# A nanobody against indole-3-glycerol phosphate synthase

Indole-3-glycerol phosphate synthase is a barrel-shaped enzyme of tryptophan biosynthesis. The site considered here spans largely polar strand residues and the loops and helices around them.

Target sequence: MTTILDQIFEEKRRDVNQLKMTLPVDELRKMVKDVPSCGDFKGALAGRECAVIAEVKFRSPSKGPLKKDLDPALIAESYEQNGAAAISVLTDRTFFGGEKLNLNIIRRVVALPLLRKDFILDAWQIYESRMLGADAILLIVAMLGENQLQEYLDLASALGMAALVEVHDRGELERALAAGADIVGINNRDLKTFVTDLNTSLELIGFIPRDRIAVTESGIRSREDIERLMAAGIGAFLIGETLMTAPDIGKKLRELLGNEGVAP

Starting nanobody: EVQLVESGGGLVQPGGSLTLSCAASGFTFSLYIMAWYRQAPGKKRELVAGVSSGGFTEYMDSVKGRFTISRDNAKNSVYLQMNSLRAEDTAVYYCAAIELDDLYYDYWGQGTLVTVSS

This is the structural model for those sequences.
């Protein structure tokens, strides 16, 4: 039986295959030789007790248009000014409502490390990510075979990028650790049922070695959620909708960080 | 304001059929996975069927071949055609709007009761 996610992955694969015909991987390899060094995504997370990877969603589908003139550069600048450790940029148009151009726009206005949030299922996309100015990529264990995961981790490292390796259960975590993942993202959303449960992070953190960085993805609504996760040993958090739906995005970020009343 | 309003529930005999409808407003409907969940008394809520923005569908095993989910993006509506109903299908059925990213603001309707009884 084919799940919705399996069908999304196959559609993404077809799209990437068409892009490869327009810009072959050999051309991308030549191009990446000339790009500036990556920012230190791993170091940015490790250097803080509470590291927020703040996500730019230039639309809020749940609230309608947030602002008529929503600007990814202005959001990213606010995140940087208000204490984000890194910025997540959605680049898949069809499934995330993102845009690849937003990486370039944001790269020009902030110094923070940038994570490309997309479905990466081909090495071509890893080279593309480097060209677009990403400092880190997302690798989803559920989408990748063991050889693919290892290959893509090695390629990201060779290009100077970090990888956030997303897992949903203990088996995927074991695969991520066996492949040498330095940064493990625990997605609290069950990809089969779409139910979000922070207990997934609480259950899995005990199996992650202390010399690795654990990131909680999905389901963070409040500072209380962050404090609960920090008490369990998780120090990094990927947060999107909670920030983007707030009346004052910068103030919300400071609240989540525990820095209420501290202006930049 | 996001609203999901279910309709079409009711009392039906085993082997019967119902069509549930969900009218959505207050968000960009075409960006969401739309889903039907159900919850019987004393049980956990469970995913019955989902349909992606691109039209890809998924069903729980016990309803495959009996239930069909569909969406009409022009009308901001999602439907669940339920055929060959069984007593174990008795539940409150909830319409939900789901985004794949880190969204925990999944939106839920108030539910519509389906009772399958002789």
């Amino acid at each position: 039986m084919t799940t919705i996610l399996d069908q999304i992955f196959e559609e993404k694969r077809r799209d990437v295959n068409q892009l490869k015909m327009t810009l072959p991987v050999d051309e991308l390899r030549k191009m990446v030789k000339d790009v500036p060094s990556c920012g230190d995504f791993k170091g940015a997370l490790a250097g803080r007790e509470c590291a927020v990877i703040a996500e730019v969603k230039f639309r809020s589908p749940s609230k309608g248009p947030l602002k008529k003139d929503l600007d990814p550069a202005l959001i990213a600048e606010s995140y940087e000014q208000n204490g984000a450790a890194a910025i997540s940029v959605l680049t898949d148009r069809t499934f995330f409502g993102g845009e690849k151009l937003n990486l370039n726009i944001i790269r020009r206005v902030v110094a923070l490390p940038l994570l490309r949030k997309d479905f990466i299922l081909d090495a071509w996309q890893i080279y593309e990510s480097r060209m677009l100015g990403a400092d880190a990529i997302l690798l989803i264990v559920a989408m990748l075979g063991e050889n693919q995961l290892q290959e893509y981790l090695d390629l990201a490292s060779a290009l100077g990028m970090a990888a956030l390796v997303e897992v949903h259960d203990r088996g995927e975590l074991e695969r991520a650790l066996a492949a040498g993942a330095d940064i493990v993202g625990i997605n609290n959303r069950d990809l089969k049922t779409f139910v979000t449960d922070l207990n997934t992070s609480l259950e899995l953190i005990g199996f992650i070695p202390r010399d690795r960085i654990a990131v909680t993805e999905s389901g963070i609504r409040s500072r209380e959620d962050i404090e609960r996760l920090m008490a369990a040993g998780i120090g990094a958090f990927l947060i999107g909708e909670t920030l983007m739906t707030a009346p004052d995005i910068g103030k919300k970020l400071r609240e989540l960080l525990g820095n209420e009343g501290v202006a930049p | 304001e996001v609203q999901l309003v279910e309709s079409g529930g009711g009392l039906v005999q085993p082997g019967g059929s119902l069509t549930l409808s969900c009218a959505a407003s207050g968000f960009t409907f075409s960006l969401y996975i739309m889903a039907w969940y159900r919850q019987a008394p004393g049980k956990k809520r469970e995913l019955v069927a989902g349909v992606s923005s691109g039209g890809f569908t998924e069903y729980m095993d016990s309803v495959k071949g009996r239930f069909t989910i569909s969406r009409d993006n022009a009308k901001n509506s999602v439907y669940l055609q339920m055929n060959s109903l069984r007593a174990e299908d008795t539940a409150v059925y909830y319409c939900a709007a789901i985004e794949l990213d880190d969204l925990y603001y999944d939106y839920w309707g108030q539910g519509t009761l389906v009772t399958v009884s002789s």

Nothing here has been measured: structures and effects on binding alike are computed. Numbering is sequential along each chain and follows no antibody scheme. Each variant is made from the best design so far, the incumbent, and compared with it. The starting nanobody has no reliable pose on the target.

## Phenylalanine 27 to tyrosine, aspartate 102 to tyrosine

These mutations in CDR1 and CDR3 seem to diminish predicted affinity. Neither design is placed reliably, so contacts cannot explain the loss.

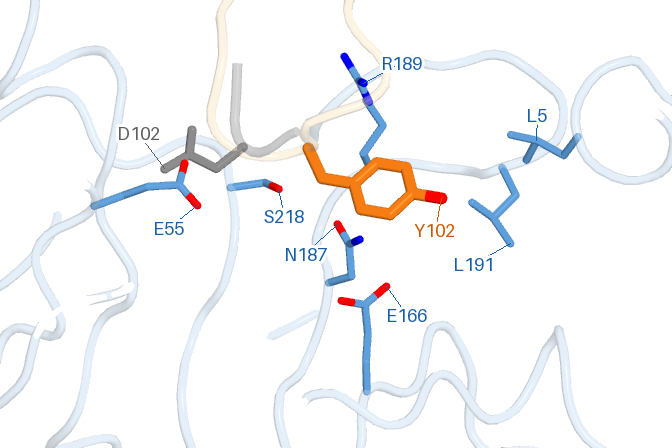
Aspartate 102 to tyrosine, with the old side chain gray, the new one orange, and target residues including Glu166 and Asn187 blue. Each close-up shows one of several predicted models, with close polar atoms joined by dashes; a bond that most other predictions lack is treated as absent in the text.

## Glutamate 58 to glutamine

Computed affinity after this CDR2 mutation stands above the incumbent's, and Gln58 is kept. A defined pose emerges, with Gln58 lying against target Thr3 and Ile4 and hydrogen-bonding to the backbone of Ile4 and Lys192. An amide can donate hydrogen bonds where a carboxylate cannot, which may explain the gain.

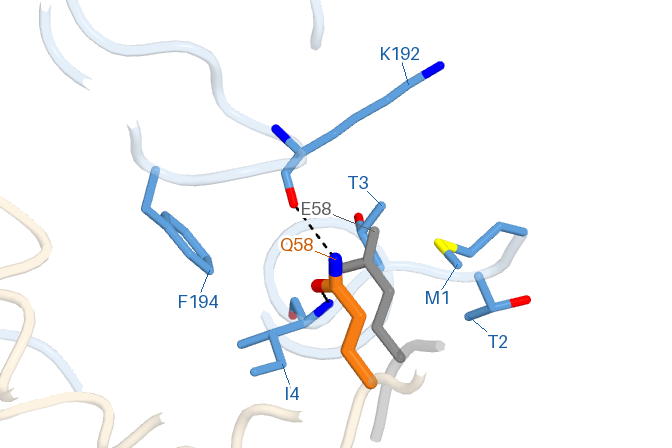
Glutamate 58 to glutamine, beside target Thr3, Ile4 and Lys192.

## Glycine 50 to arginine

This CDR2 mutation is predicted to be highly detrimental to binding. Gly50 only grazes target Ile4, and with arginine no reliable pose remains. There is probably too little room for a long, charged side chain.

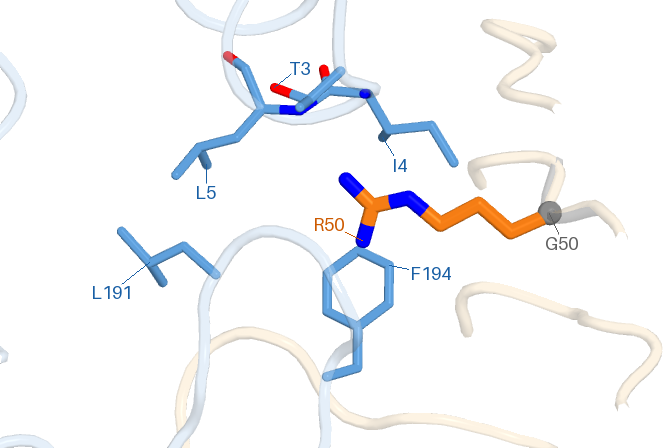
Glycine 50 to arginine, overlaid on the earlier pose near target Ile4 and Phe194.

## Phenylalanine 56 to arginine, aspartate 102 to asparagine

Together these mutations strengthen modelled binding, and both are carried forward. In CDR2, Arg56 preserves contact with target Gln7 and Ile8 and forms a salt bridge with Glu11. In CDR3, Asp102 bonds to the backbone of target Gly240 and Glu241, whereas Asn102 hydrogen-bonds to Lys117, Asn187, Glu217 and Ser218. A neutral amide plausibly suits this mixture of charges, though either mutation could account for the gain.

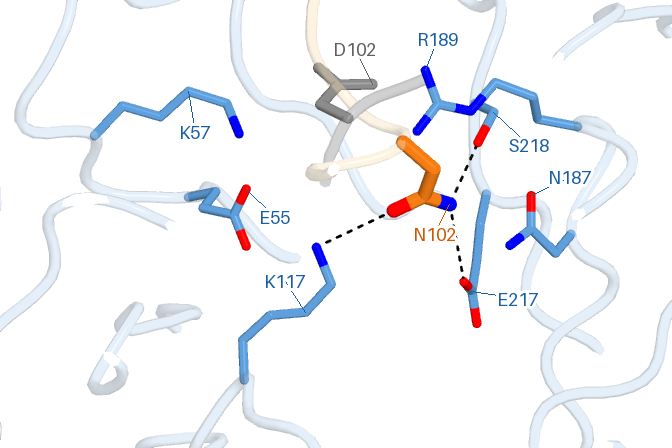
Aspartate 102 to asparagine, among target Lys117, Asn187, Glu217 and Ser218.

## Phenylalanine 27 to tyrosine, leucine 31 to histidine, arginine 56 to threonine

Predicted binding by this variant trails the incumbent's by a wide margin. Beforehand, CDR1 residues Phe27 and Leu31 rest on target Pro61 and Arg59, and binder Arg56 pairs with target Glu11. Afterward the pose is uncertain, and no single mutation can be blamed.

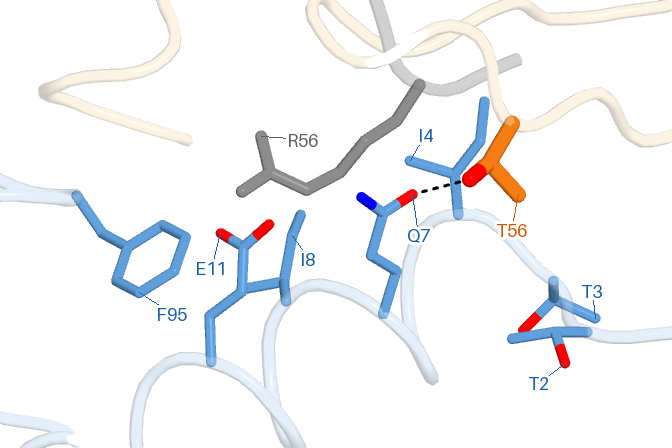
Arginine 56 to threonine, near target Gln7, Ile8 and Glu11.

## Leucine 100 to arginine

This CDR3 mutation seems to cut computed affinity sharply. Leu100 nestles among target Leu5, Ile8, Phe95 and Phe96, while the arginine variant has no dependable pose. This hydrophobic patch presumably cannot accommodate a charge.

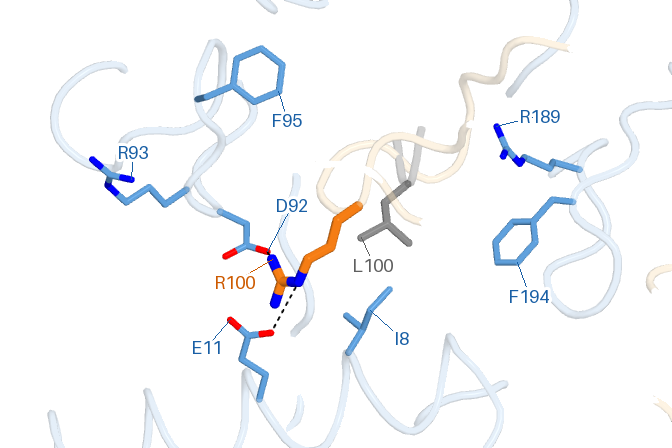
Leucine 100 to arginine, near target Ile8, Phe95 and Arg189.

## Phenylalanine 27 to asparagine, leucine 103 to glycine

Expected affinity after these mutations stands below the incumbent's. Binder residue 27 shifts from target Pro61 to Gly64 and Pro65. In CDR3, Leu103 fits against target Glu55, Glu217, Leu238 and Gly240 and shares a backbone hydrogen bond with Glu241; glycine makes only glancing contacts elsewhere. Lost packing and a looser loop may both contribute.

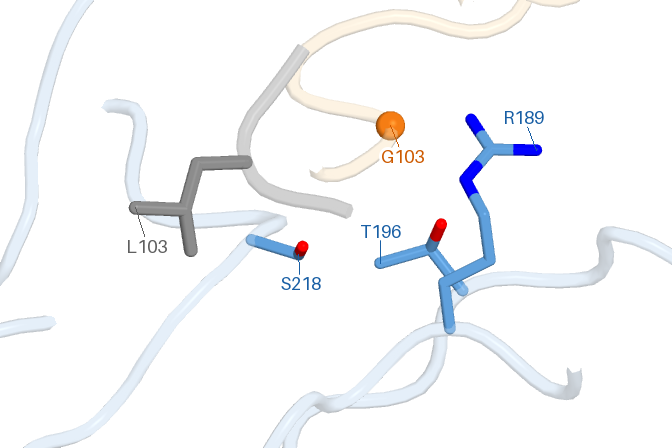
Leucine 103 to glycine, with the old binder overlaid on the new pose near target Arg189, Thr196 and Ser218.

## Serine 52 to threonine, asparagine 102 to serine

This pair is predicted to be detrimental to binding. Thr52 in CDR2 makes fuller contact with target Ile4. Binder Ser102 keeps hydrogen bonds to target Asn187 and Ser218 but loses those to Lys117 and Glu217. Serine may be too short to span the network, although its effect is not isolated.

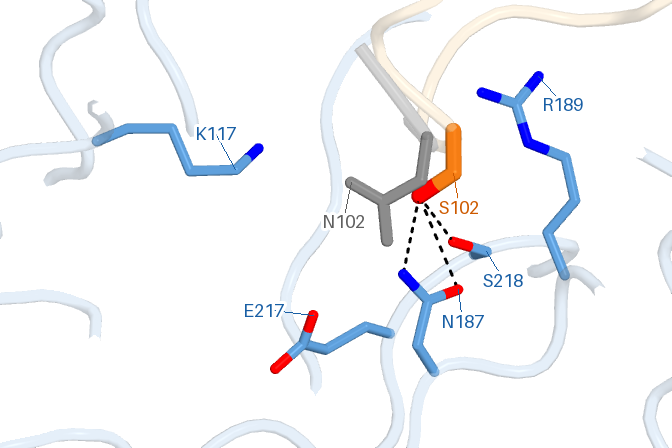
Asparagine 102 to serine, among target Lys117, Asn187, Glu217 and Ser218.

## Tyrosine 104 to glycine, tyrosine 105 to phenylalanine

These CDR3 mutations strengthen computed binding and join the incumbent. Gly104 gives up most of the tyrosine's contact with target Lys57, Arg59 and Glu241, while binder Glu99 gains a salt bridge to target Lys57. Phe105 loses a hydrogen bond to target Thr242 but extends its packing to Thr245. Removing the ring at 104 may leave room for the new ion pair.

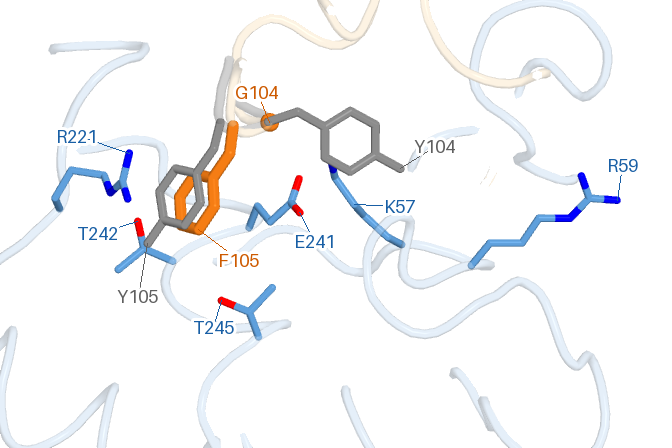
Tyrosine 104 to glycine and tyrosine 105 to phenylalanine, near target Lys57, Glu241 and Thr245.

## Aspartate 101 to arginine

Modelled binding by this CDR3 variant falls far short of the incumbent's. Asp101 forms salt bridges with target Lys57 and Lys117, despite nearby Glu55. Arginine leaves no reliable pose, probably because it brings bulk and positive charge to the two lysines.

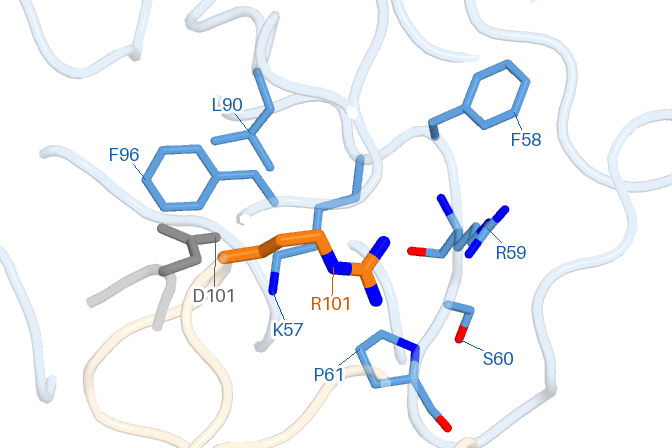
Aspartate 101 to arginine, overlaid on the earlier pose near target Lys57, Leu90 and Phe96.

## Leucine 103 to tyrosine, glycine 104 to arginine, phenylalanine 105 to asparagine

These CDR3 mutations appear to lower predicted affinity greatly. Tyr103 gains a hydrogen bond to target Glu166, and Arg104 pairs with target Glu241 but approaches the like-charged Lys57. Binder residues 103 and 105 lose their backbone bonds to target Glu241 and much of their original packing. The new polar contacts apparently do not compensate.

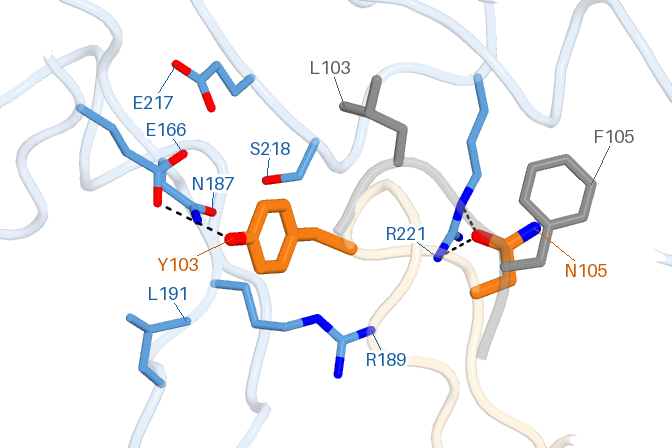
Leucine 103 to tyrosine and phenylalanine 105 to asparagine, near target Glu166, Asn187 and Arg221.

## Phenylalanine 27 to isoleucine, arginine 56 to glutamine, aspartate 101 to histidine

Computed affinity after these mutations stands far below the incumbent's, and the pose becomes uncertain. Phe27 merely brushes target Pro61, but binder Arg56 and Asp101 both carry salt bridges. Losing the aspartate is a plausible cause, given the result with arginine there.

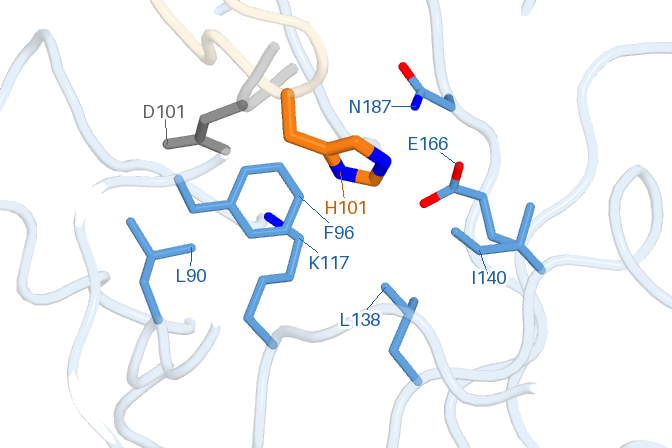
Aspartate 101 to histidine, near target Leu90, Phe96 and Lys117.

## Leucine 31 to phenylalanine

This CDR1 mutation is expected to benefit binding and is retained. Both side chains lie against target Arg59, so the contacts alone do not explain the gain. A flat ring may cover the arginine better.

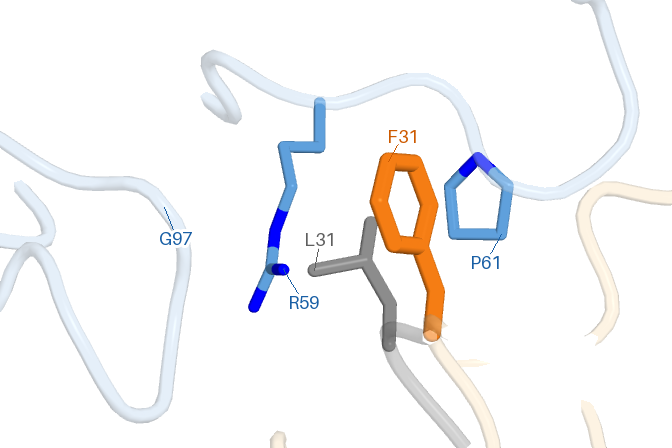
Leucine 31 to phenylalanine, beside target Arg59, Pro61 and Gly97.

## Phenylalanine 31 to histidine

This mutation greatly weakens predicted binding. His31 still meets target Arg59, but CDR3 loses hydrogen bonds to target Arg189, Ser218 and Glu241 while gaining one to Glu166. A polar ring may seat the nanobody less well than a hydrophobic side chain does.

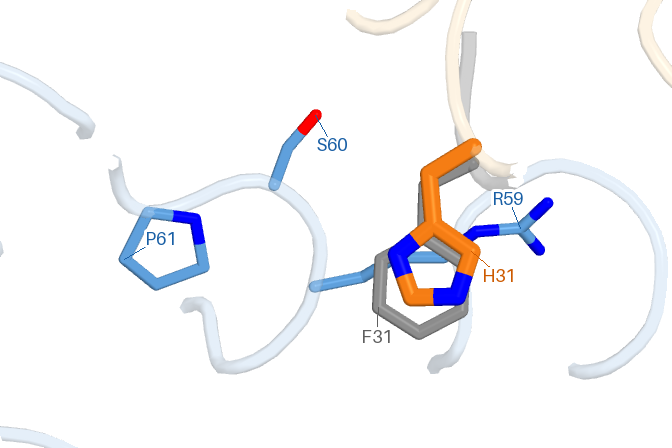
Phenylalanine 31 to histidine, beside target Arg59, Ser60 and Pro61.

## Glycine 54 to glutamine, arginine 56 to phenylalanine, glutamate 99 to aspartate

Modelled binding by this variant surpasses the incumbent's, and all three mutations are kept. In CDR2, Gln54 reaches target Phe95, where glycine has no steady contact. The restored Phe56 trades the salt bridge to target Glu11 for packing, suggesting that this ion pair is dispensable. In CDR3, Asp99 pairs with target Arg59 as well as Lys57. The individual contributions are unresolved.

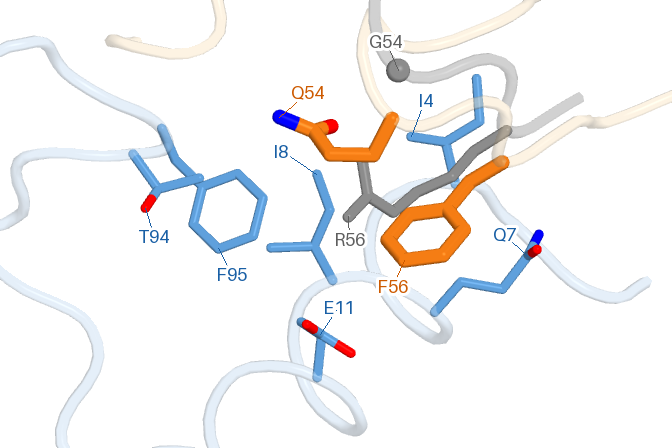
Glycine 54 to glutamine and arginine 56 to phenylalanine, near target Gln7, Glu11 and Phe95.

## Isoleucine 33 to valine, isoleucine 98 to glutamine

These mutations in CDR1 and CDR3 seem to diminish computed affinity. Both positions still touch target Phe194, and Gln98 adds a hydrogen bond to its backbone. However, binder Leu47 loses contact with target Thr193 and Phe194, and binder Leu100 loses its bond to target Arg189. The isoleucines may support this region better.

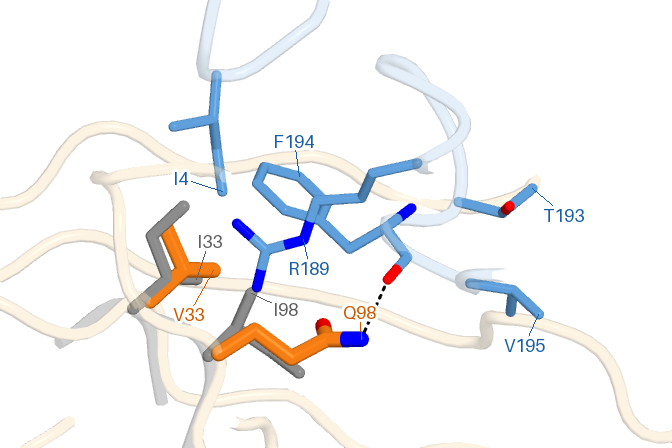
Isoleucine 33 to valine and isoleucine 98 to glutamine, near target Ile4, Arg189 and Phe194.

## The resulting design

The best design carries Phe31, Gln54, Gln58, Asp99, Asn102, Gly104 and Phe105. It has a confidently modelled interface and is predicted to bind far better than the start.

Final sequence: EVQLVESGGGLVQPGGSLTLSCAASGFTFSFYIMAWYRQAPGKKRELVAGVSSQGFTQYMDSVKGRFTISRDNAKNSVYLQMNSLRAEDTAVYYCAAIDLDNLGFDYWGQGTLVTVSS

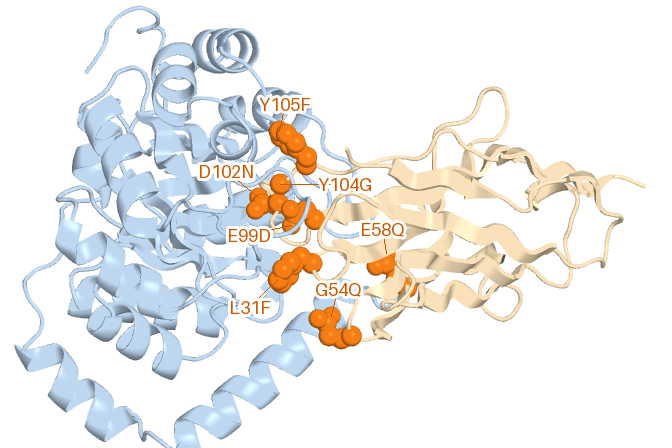
The final complex, with the target pale blue, the binder pale orange, and side chains that differ from the start as orange spheres.

## What the target asks of a binder

The predictions favor a CDR3 that matches the site's mixed chemistry. Aspartates at 99 and 101 pair with target Lys57, Arg59 and Lys117, and an amide at 102 joins the polar network around target Asn187. Hydrophobic residues flank them: leucine at 100 against target Phe95 and Phe96, and leucine at 103 and phenylalanine at 105, whose backbones bond to target Glu241.

Around this loop, they favor phenylalanine at 31 against target Arg59, glutamine at 58 for backbone hydrogen bonds, and isoleucines at 33 and 98 beside target Phe194. Binder position 56 accommodates phenylalanine or arginine, and glycine serves at 50 and 104.

They disfavor arginine at 50, 100 or 101, histidine at 31, and combinations that gain a polar contact at the expense of established packing and CDR3 backbone hydrogen bonds.